The target is a bacterial aldo/keto reductase, and the binder is an 88-residue minibinder.

Target sequence: MPQIPSLPLNDGYALPQLGLGVWQVPGDLLPTLIPQAVGQGCRLIDGAFIYGNEEAMGAGLRAAPVPREELFVTTKIWNTDQGFDAARAALEGSLRRIGLDYLDLVLIHWPCPGQDLYAETWKTLVAPQTEGLVRSIGVSNFEPAHLDRITAETGVVPALNQVEIHPGLQQSFLRAENARRGIVTQS

Starting binder: GFHLTGGDVSISFILVRVDRPNEELKKEEKKRLKQFFKMAFDFLIDYLKENGGDDDVIEVLKYEEDEFLDEVDDGDDFPVSFRLKVER

Backbone model:
Amino acid sequence: MPQIPSLPLNDGYALPQLGLGVWQVPGDLLPTLIPQAVGQGCRLIDGAFIYGNEEAMGAGLRAAPVPREELFVTTKIWNTDQGFDAARAALEGSLRRIGLDYLDLVLIHWPCPGQDLYAETWKTLVAPQTEGLVRSIGVSNFEPAHLDRITAETGVVPALNQVEIHPGLQQSFLRAENARRGIVTQS
Amino acid sequence: GFHLTGGDVSISFILVRVDRPNEELKKEEKKRLKQFFKMAFDFLIDYLKENGGDDDVIEVLKYEEDEFLDEVDDGDDFPVSFRLKVER
């Protein structure tokens, strides 16, 4: 069965349109769930440090019936790991726990503006991207003011912004503000 | 995202939303989505059957599966986050 085409990101990489999120999936189910999802055409697996199951996600990825380069693997930097040294260490920890040489995408999970570290965290992610540890870098739950600040301070626009969308919250304004900036909306 | 919950397990769907006015899902995209969603519902239903899940919850999931897959065919709006809460 043919795959749904990927969409271009603003950094030259491509994003699968369909993915599986592993929030609240017990780790002992991931080695079974992920290969089944990939067998049905899923290529994007969305994880995060805070979900507590990155090692099990890695096991599922290794069991999946396609080569690594066909998978698009995401993780996220948690709130307490924001900041220059902490964010780099968190990324390296995620690579180790998942068991990968590179991630397709890393997101800042929340802006957490009260701690005022998100711009520094964003700046920190540029080096791992240049080094090839992460292909695309993006954000989650960012508002336009947060997007403007990180772009102004770094010159680097996020590839995507992952946000909640449901019947009572269509996010038409934020989706338009993302699109205006060349940022893909993922939900 | 979109979350399907049964008991203590959730399955989340990650979807890209592209602002394309008046655009419906193509037939091929609907078929792919339905296969993936069917896998997710069936995985959760089978898990509950094998782990002593509540028969009433299992029947609700089966009903919701049929309704949800029909919603994909209708194509007007992409399914949004919902949860079926299970109390044990």

All structures and binding effects described here are inferred by computation, not measured.

The first mutant changes the starting binder at D19S, E29W, Y47F and S81D, and is strongly disfavored by the calculation. In the binder's first helix, E29 lies against target I4, while the larger W29 also covers P5 and Q17. Nearby, binder K31 leaves target M1, and binder R32 loses its hydrogen bond to that residue's backbone. The indole may displace the target's N-terminal segment, though its effect is not isolated. The start remains the reference.

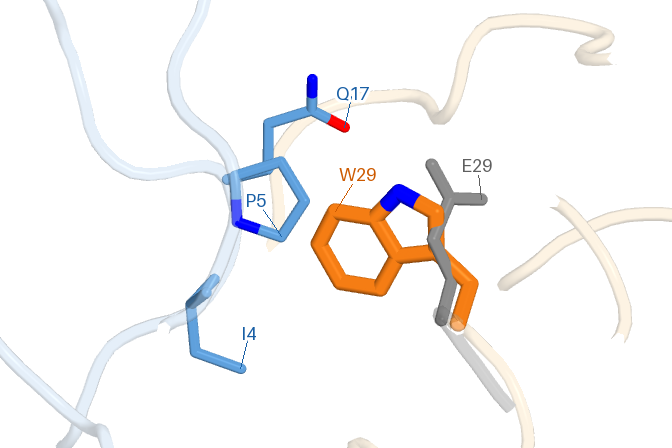
E29W beside target I4, P5 and Q17, with the old side chain gray, the new one orange and target residues blue. These views use one predicted model apiece and draw its polar contacts as dashes; the text counts only contacts that most of the models share.

With I11F, E28D, F43I and V80T, predicted affinity is much lower. Binder F43 spreads across L29, T32, L33 and Q36 on a target helix, whereas I43 meets only A37. A branched side chain probably cannot replace the ring's broad face. On the binder's first strand, F11 keeps the contact with target L33, but the shortened D28 no longer reaches target P2.

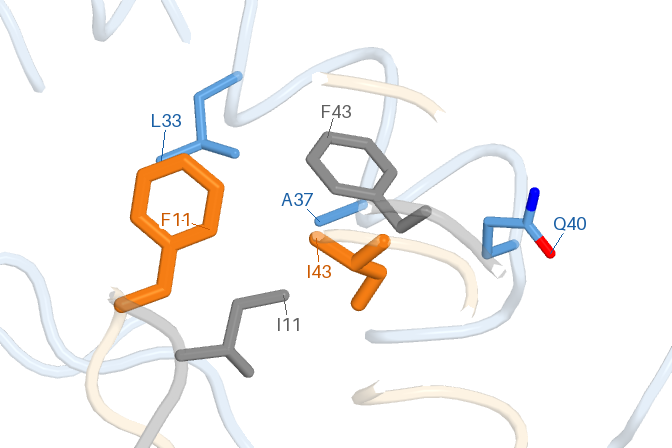
F43I and I11F near target L33, A37 and Q40, with the old binder laid onto the new pose.

F13I, V16T and D77F together are predicted to be advantageous. Just past the binder's first strand, T16 retains valine's contacts with target L7 and L15 and its backbone hydrogen bond to Q17. Threonine offers the same branched shape with a hydroxyl, which may suit this partly polar spot, and neighboring binder R17 gains a hydrogen bond to target Q17. Position 13 only grazes the target and 77 has no lasting contact, so the source of the gain is uncertain. This mutant becomes the reference.

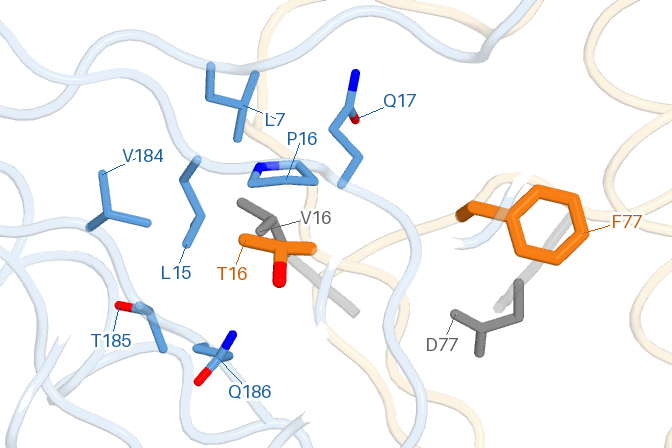
V16T and D77F, shown with target L7, L15, Q17 and V184 to Q186.

The next mutant, carrying S12T, L15V, V18P and R32Q, is more likely to bind, by the model. Binder T12 preserves the backbone pairing with target G21, P18 stays against target L7, and V15 eases away from target Q17. In the helix, R32 reaches target M1, I4, Q40 and G41; Q32 instead settles against P2 and Q3 and hydrogen-bonds to the backbone of M1 and Q3. A shorter, neutral amide plausibly fits this exposed main chain well. All four changes enter the reference and share the credit.

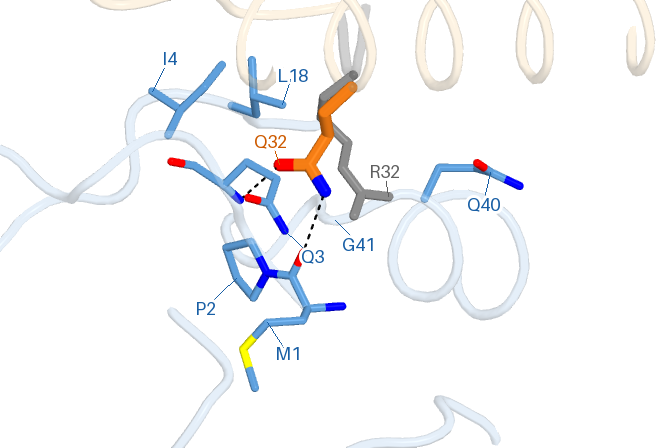
R32Q among target M1 to I4, Q40 and G41.

The calculation disfavors T16I, E29Y, Q32R and M39F. Restored to binder position 32, arginine touches target I4 but lacks glutamine's backbone hydrogen bonds, and Y29 trades target Q3 for Q17. I16 adds contact with target Q17 and Q186, while F39 meets the same residues as methionine. A weaker hold on the target's N-terminus is one possible explanation, and the reference stands.

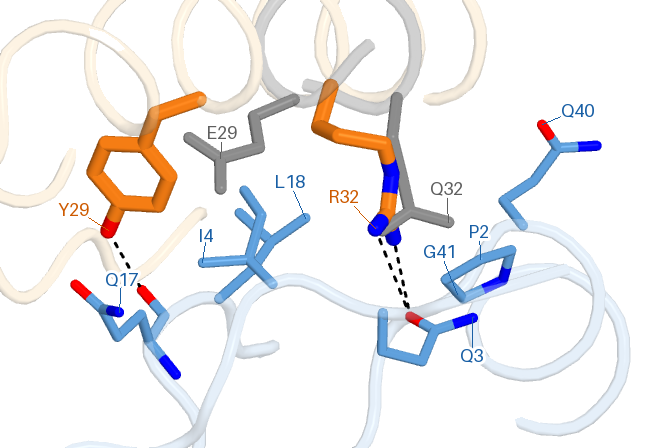
Q32R and E29Y with target P2, Q3, I4 and Q17.

I11R, L25I and E28K are predicted to be very damaging. The model cannot place this binder reliably, so its new contacts are unknown. In the reference, binder I11 rests on target L33, while L25 and E28 only skim the target. Putting a charge against that leucine is the likeliest cause.

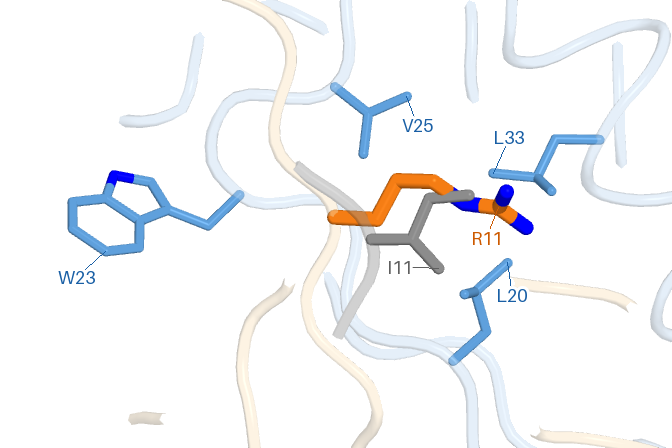
I11R with target L20, W23, V25 and L33.

Predicted affinity falls with D8A, D19F and Q32T. Binder T32 bonds to the backbone of target P2 and touches I4, giving up glutamine's bonds to M1 and Q3, perhaps because it is too short. In a binder loop, F19 finds target R175 and A176, but this added contact does not rescue the mutant. A8 remains peripheral.

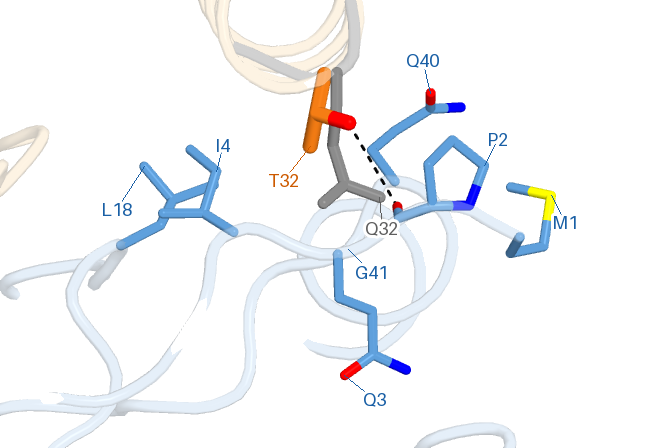
Q32T beside target M1 to I4.

A mutant with S10T, L25R and Y47Q is less likely to bind, by the model. Binder T10 keeps serine's backbone pairing with target Q24 and adds another hydrogen bond to it. Meanwhile, Q47 largely loses tyrosine's contact with target L29, R25 only brushes target P5, and binder Q32 shifts its bonding from target M1 and Q3 to I4. These mixed effects point to no single cause.

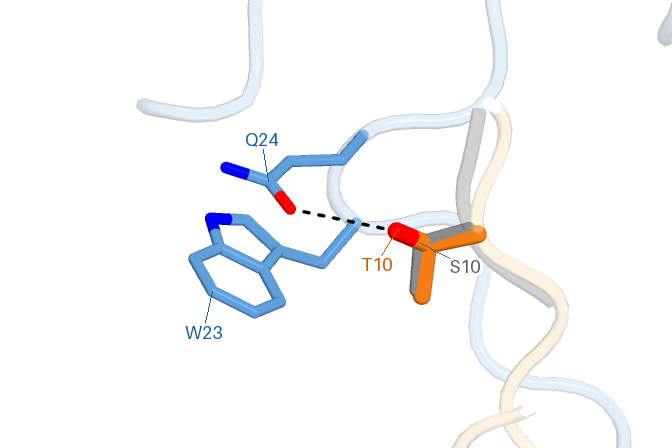
S10T next to target W23 and Q24.

L25M, Q32R and F36Y are heavily disfavored by the calculation. Binder F36 normally sits among target L18, G19, A37 and C42, a largely nonpolar site between strand and helix. Y36 moves to target I4, P5 and Q17, hydrogen-bonding with the last, which suggests that the original site cannot accommodate a hydroxyl. The whole binder shifts, its S10 unpairs from target Q24, and R32 scarcely engages the target.

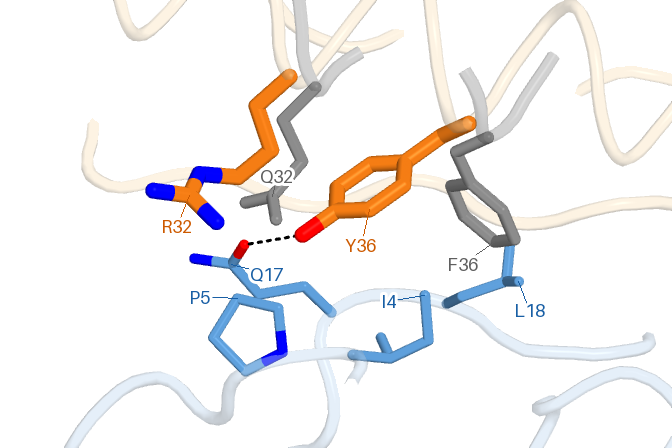
F36Y and Q32R near target I4, P5, Q17 and L18, with the old binder laid onto the new pose.

Combining I14A, F43P and P79M gives far lower predicted affinity. No dependable binding arrangement emerges. Alanine removes most of the binder side chain that meets target G19, D46 and Q186, while proline removes the ring covering the target helix and probably distorts the binder's own helix. Either could explain the result; binder P79 makes only glancing contact in the reference.

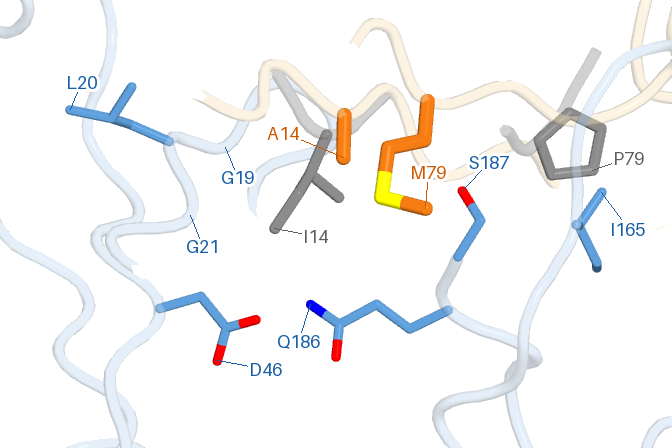
I14A and P79M with target G19, D46, I165, Q186 and S187.

By the model, binding is much less likely with F36K, Y47H and S81E. The binder's position again cannot be resolved. Lysine would bring a charge into the nonpolar site around target L18, A37 and C42, a plausible main cause. The mutant also replaces binder Y47, which touches target L29, and binder S81, which hydrogen-bonds to target S187.

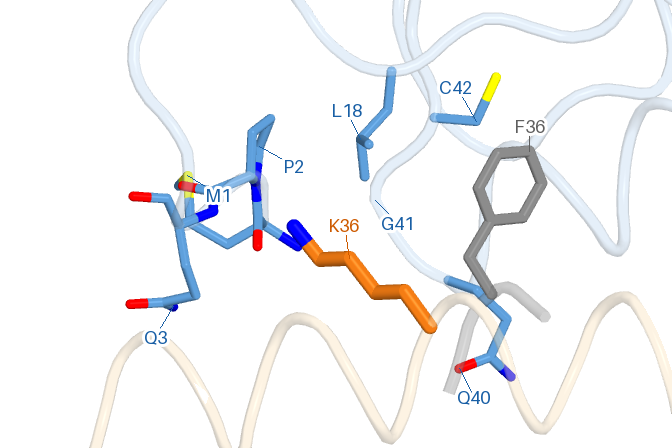
F36K near target L18, G41 and C42, with the mutant laid onto the reference pose.

I14V, T16S and F36W are predicted to do severe damage. Binder V14 keeps isoleucine's partners and adds target S187, while S16 retains its backbone bond but loses target L15. W36 stays beside target L18 yet leaves G19, A37 and C42 for P5 and Q17. As with tyrosine, the binder shifts and its S10 unpairs from target Q24, suggesting that the site has little room beyond a phenyl ring.

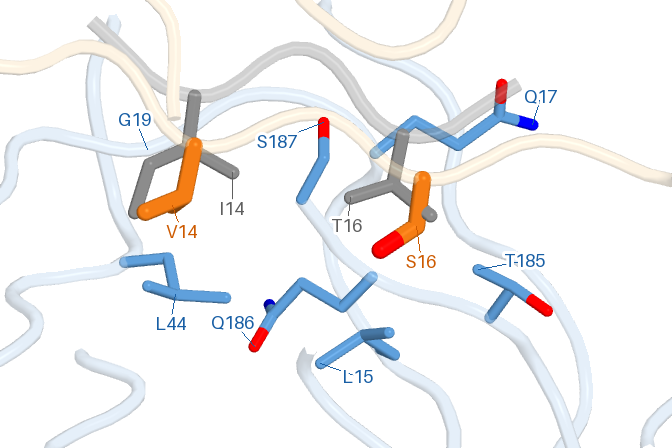
I14V and T16S with target L15, Q17, G19, Q186 and S187.

Next come G1V, S10L, R17Y and Q32M, for which predicted affinity is lower. Binder V1 picks up target S187, and L10 adds contact with target W23. However, Y17 loses arginine's hydrogen bond to target Q17, and M32 lies along target P2, Q3 and I4 without glutamine's backbone bonds. The added nonpolar contact apparently fails to repay the lost polar interactions.

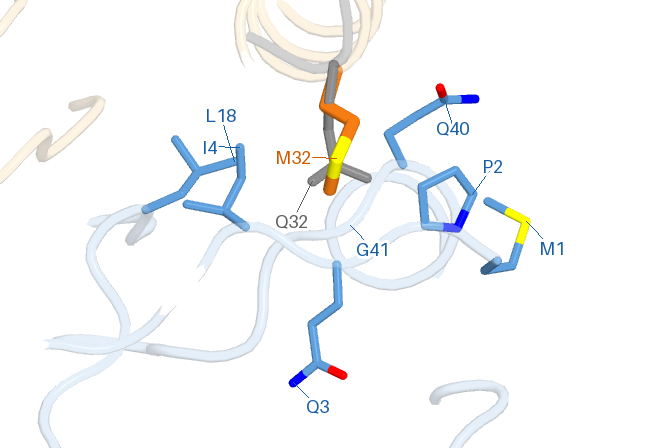
Q32M alongside target M1 to I4.

The calculation favors Q35R, Y47E and F78N. Binder E47 still lies against target L29, presumably through its methylene groups, so an aromatic ring seems unnecessary there. R35 grazes target Q40 as glutamine did, and position 78 remains without a stable target contact. Binder L33 gains contact with target L18, but the contacts do not clearly explain the improvement. The three changes pass into the reference.

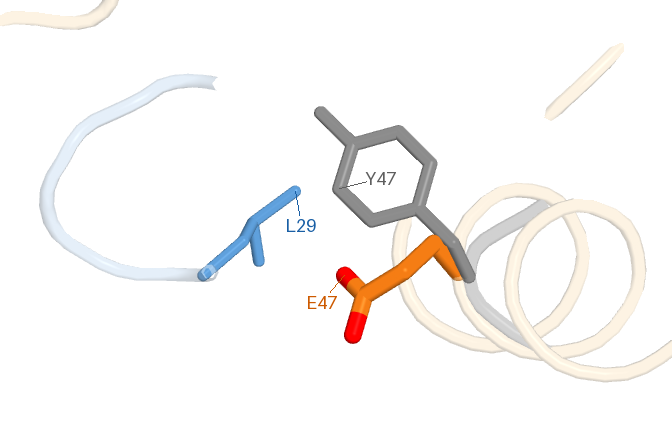
Y47E beside target L29.

With I14S, M39F and P79V, the binder is less likely to bind, by the model. Binder S14 keeps its backbone pairing with target G19 but loses isoleucine's side-chain contacts with G19, D46 and Q186. F39 matches methionine's partners, and V79 gains target I165 and R175. The space left unfilled at position 14 probably outweighs that gain.

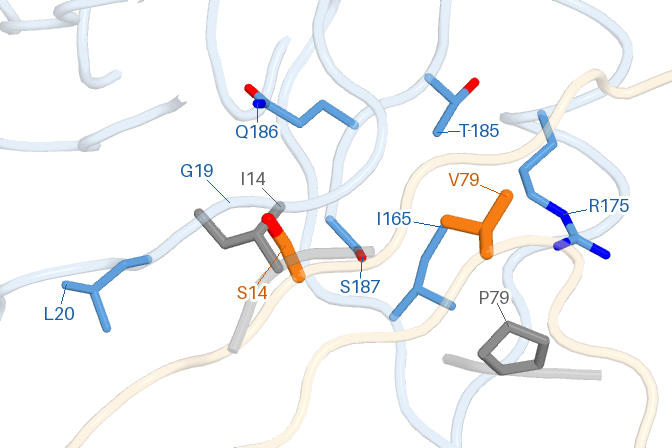
I14S and P79V with target G19, I165, R175 and Q186.

When I14S is joined by E29L and D70K, predicted affinity drops sharply. Binder S14 again keeps only its backbone pairing. L29 in the binder loses glutamate's contacts with target Q3 and I4, and binder F36 moves from target L18 to L20. K70, in the second helix, has no lasting target contact. The steeper fall suggests that the changes accompanying I14S also matter.

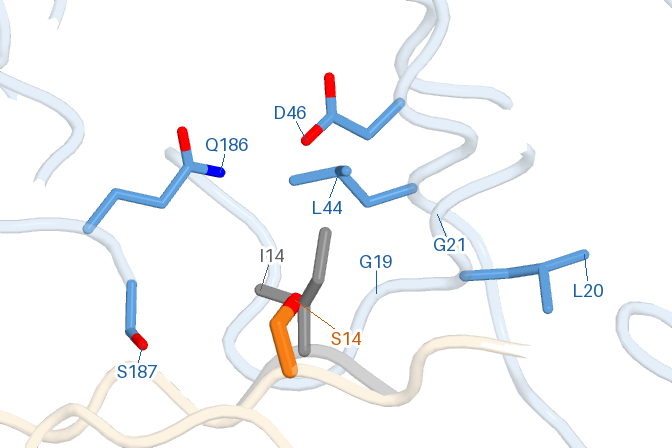
I14S with target G19, L44, D46 and Q186.

D19F, M39I and F43E are predicted to be highly damaging. Of methionine's partners, target L33, Q36, A37 and Q40, binder I39 keeps only Q40. E43 hydrogen-bonds to target Q36 but abandons L29, T32 and L33. Together they uncover much of the target helix's nonpolar face, a loss that F19, again beside target R175 and A176, seems unable to offset. The reference is unchanged.

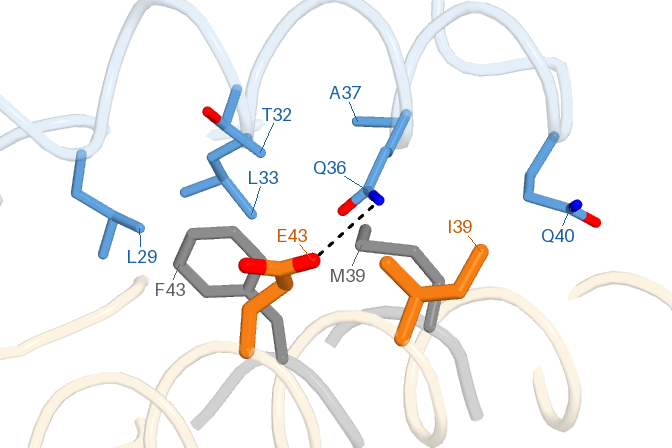
F43E and M39I along target L29, T32, L33, Q36, A37 and Q40.

The best design overall carries S12T, F13I, L15V, V16T, V18P, R32Q, Q35R, Y47E, D77F and F78N. The calculation strongly favors it over the start and models its interface with confidence.

Final binder: GFHLTGGDVSITIIVTRPDRPNEELKKEEKKQLKRFFKMAFDFLIDELKENGGDDDVIEVLKYEEDEFLDEVDDGDFNPVSFRLKVER

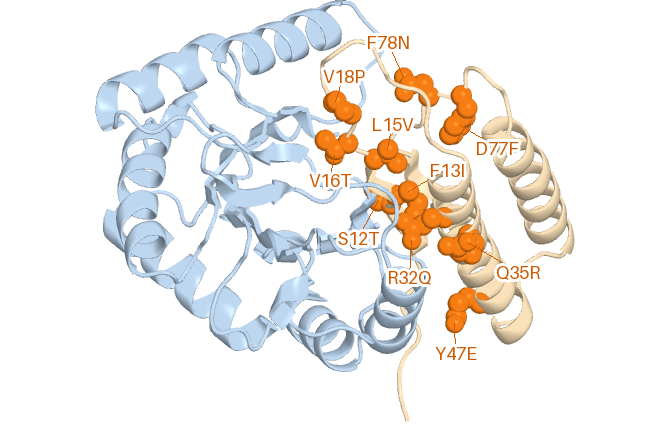
The final complex, with the target pale blue, the binder pale orange and side chains that differ from the start as orange spheres.

For this target, the predictions favor a binder that pairs a strand with the target's backbone and lays a helix alongside. Binder positions 10, 12, 14 and 16 make the backbone hydrogen bonds to target Q24, G21, G19 and Q17. Isoleucine is preferred at 11, against target L33, and at 14, against D46 and Q186, while threonine suits 16. In the helix, the model favors phenylalanine at 36, between target L18, A37 and C42, with methionine at 39 and phenylalanine at 43 covering the target helix. Polar side chains do best toward the target's N-terminus: glutamate at binder position 29, glutamine at 32, and arginine at 17 to bond with target Q17.

Because changes came in groups, these preferences remain inferences. The predictions argue against charges at binder positions 11, 36 and 43, larger rings at 36, smaller side chains at 14, and hydrophobic replacements at 29. Extra contacts at the rim, from positions 1, 19 or 79, never come with a computed gain here, so preserving the central fit appears to matter more.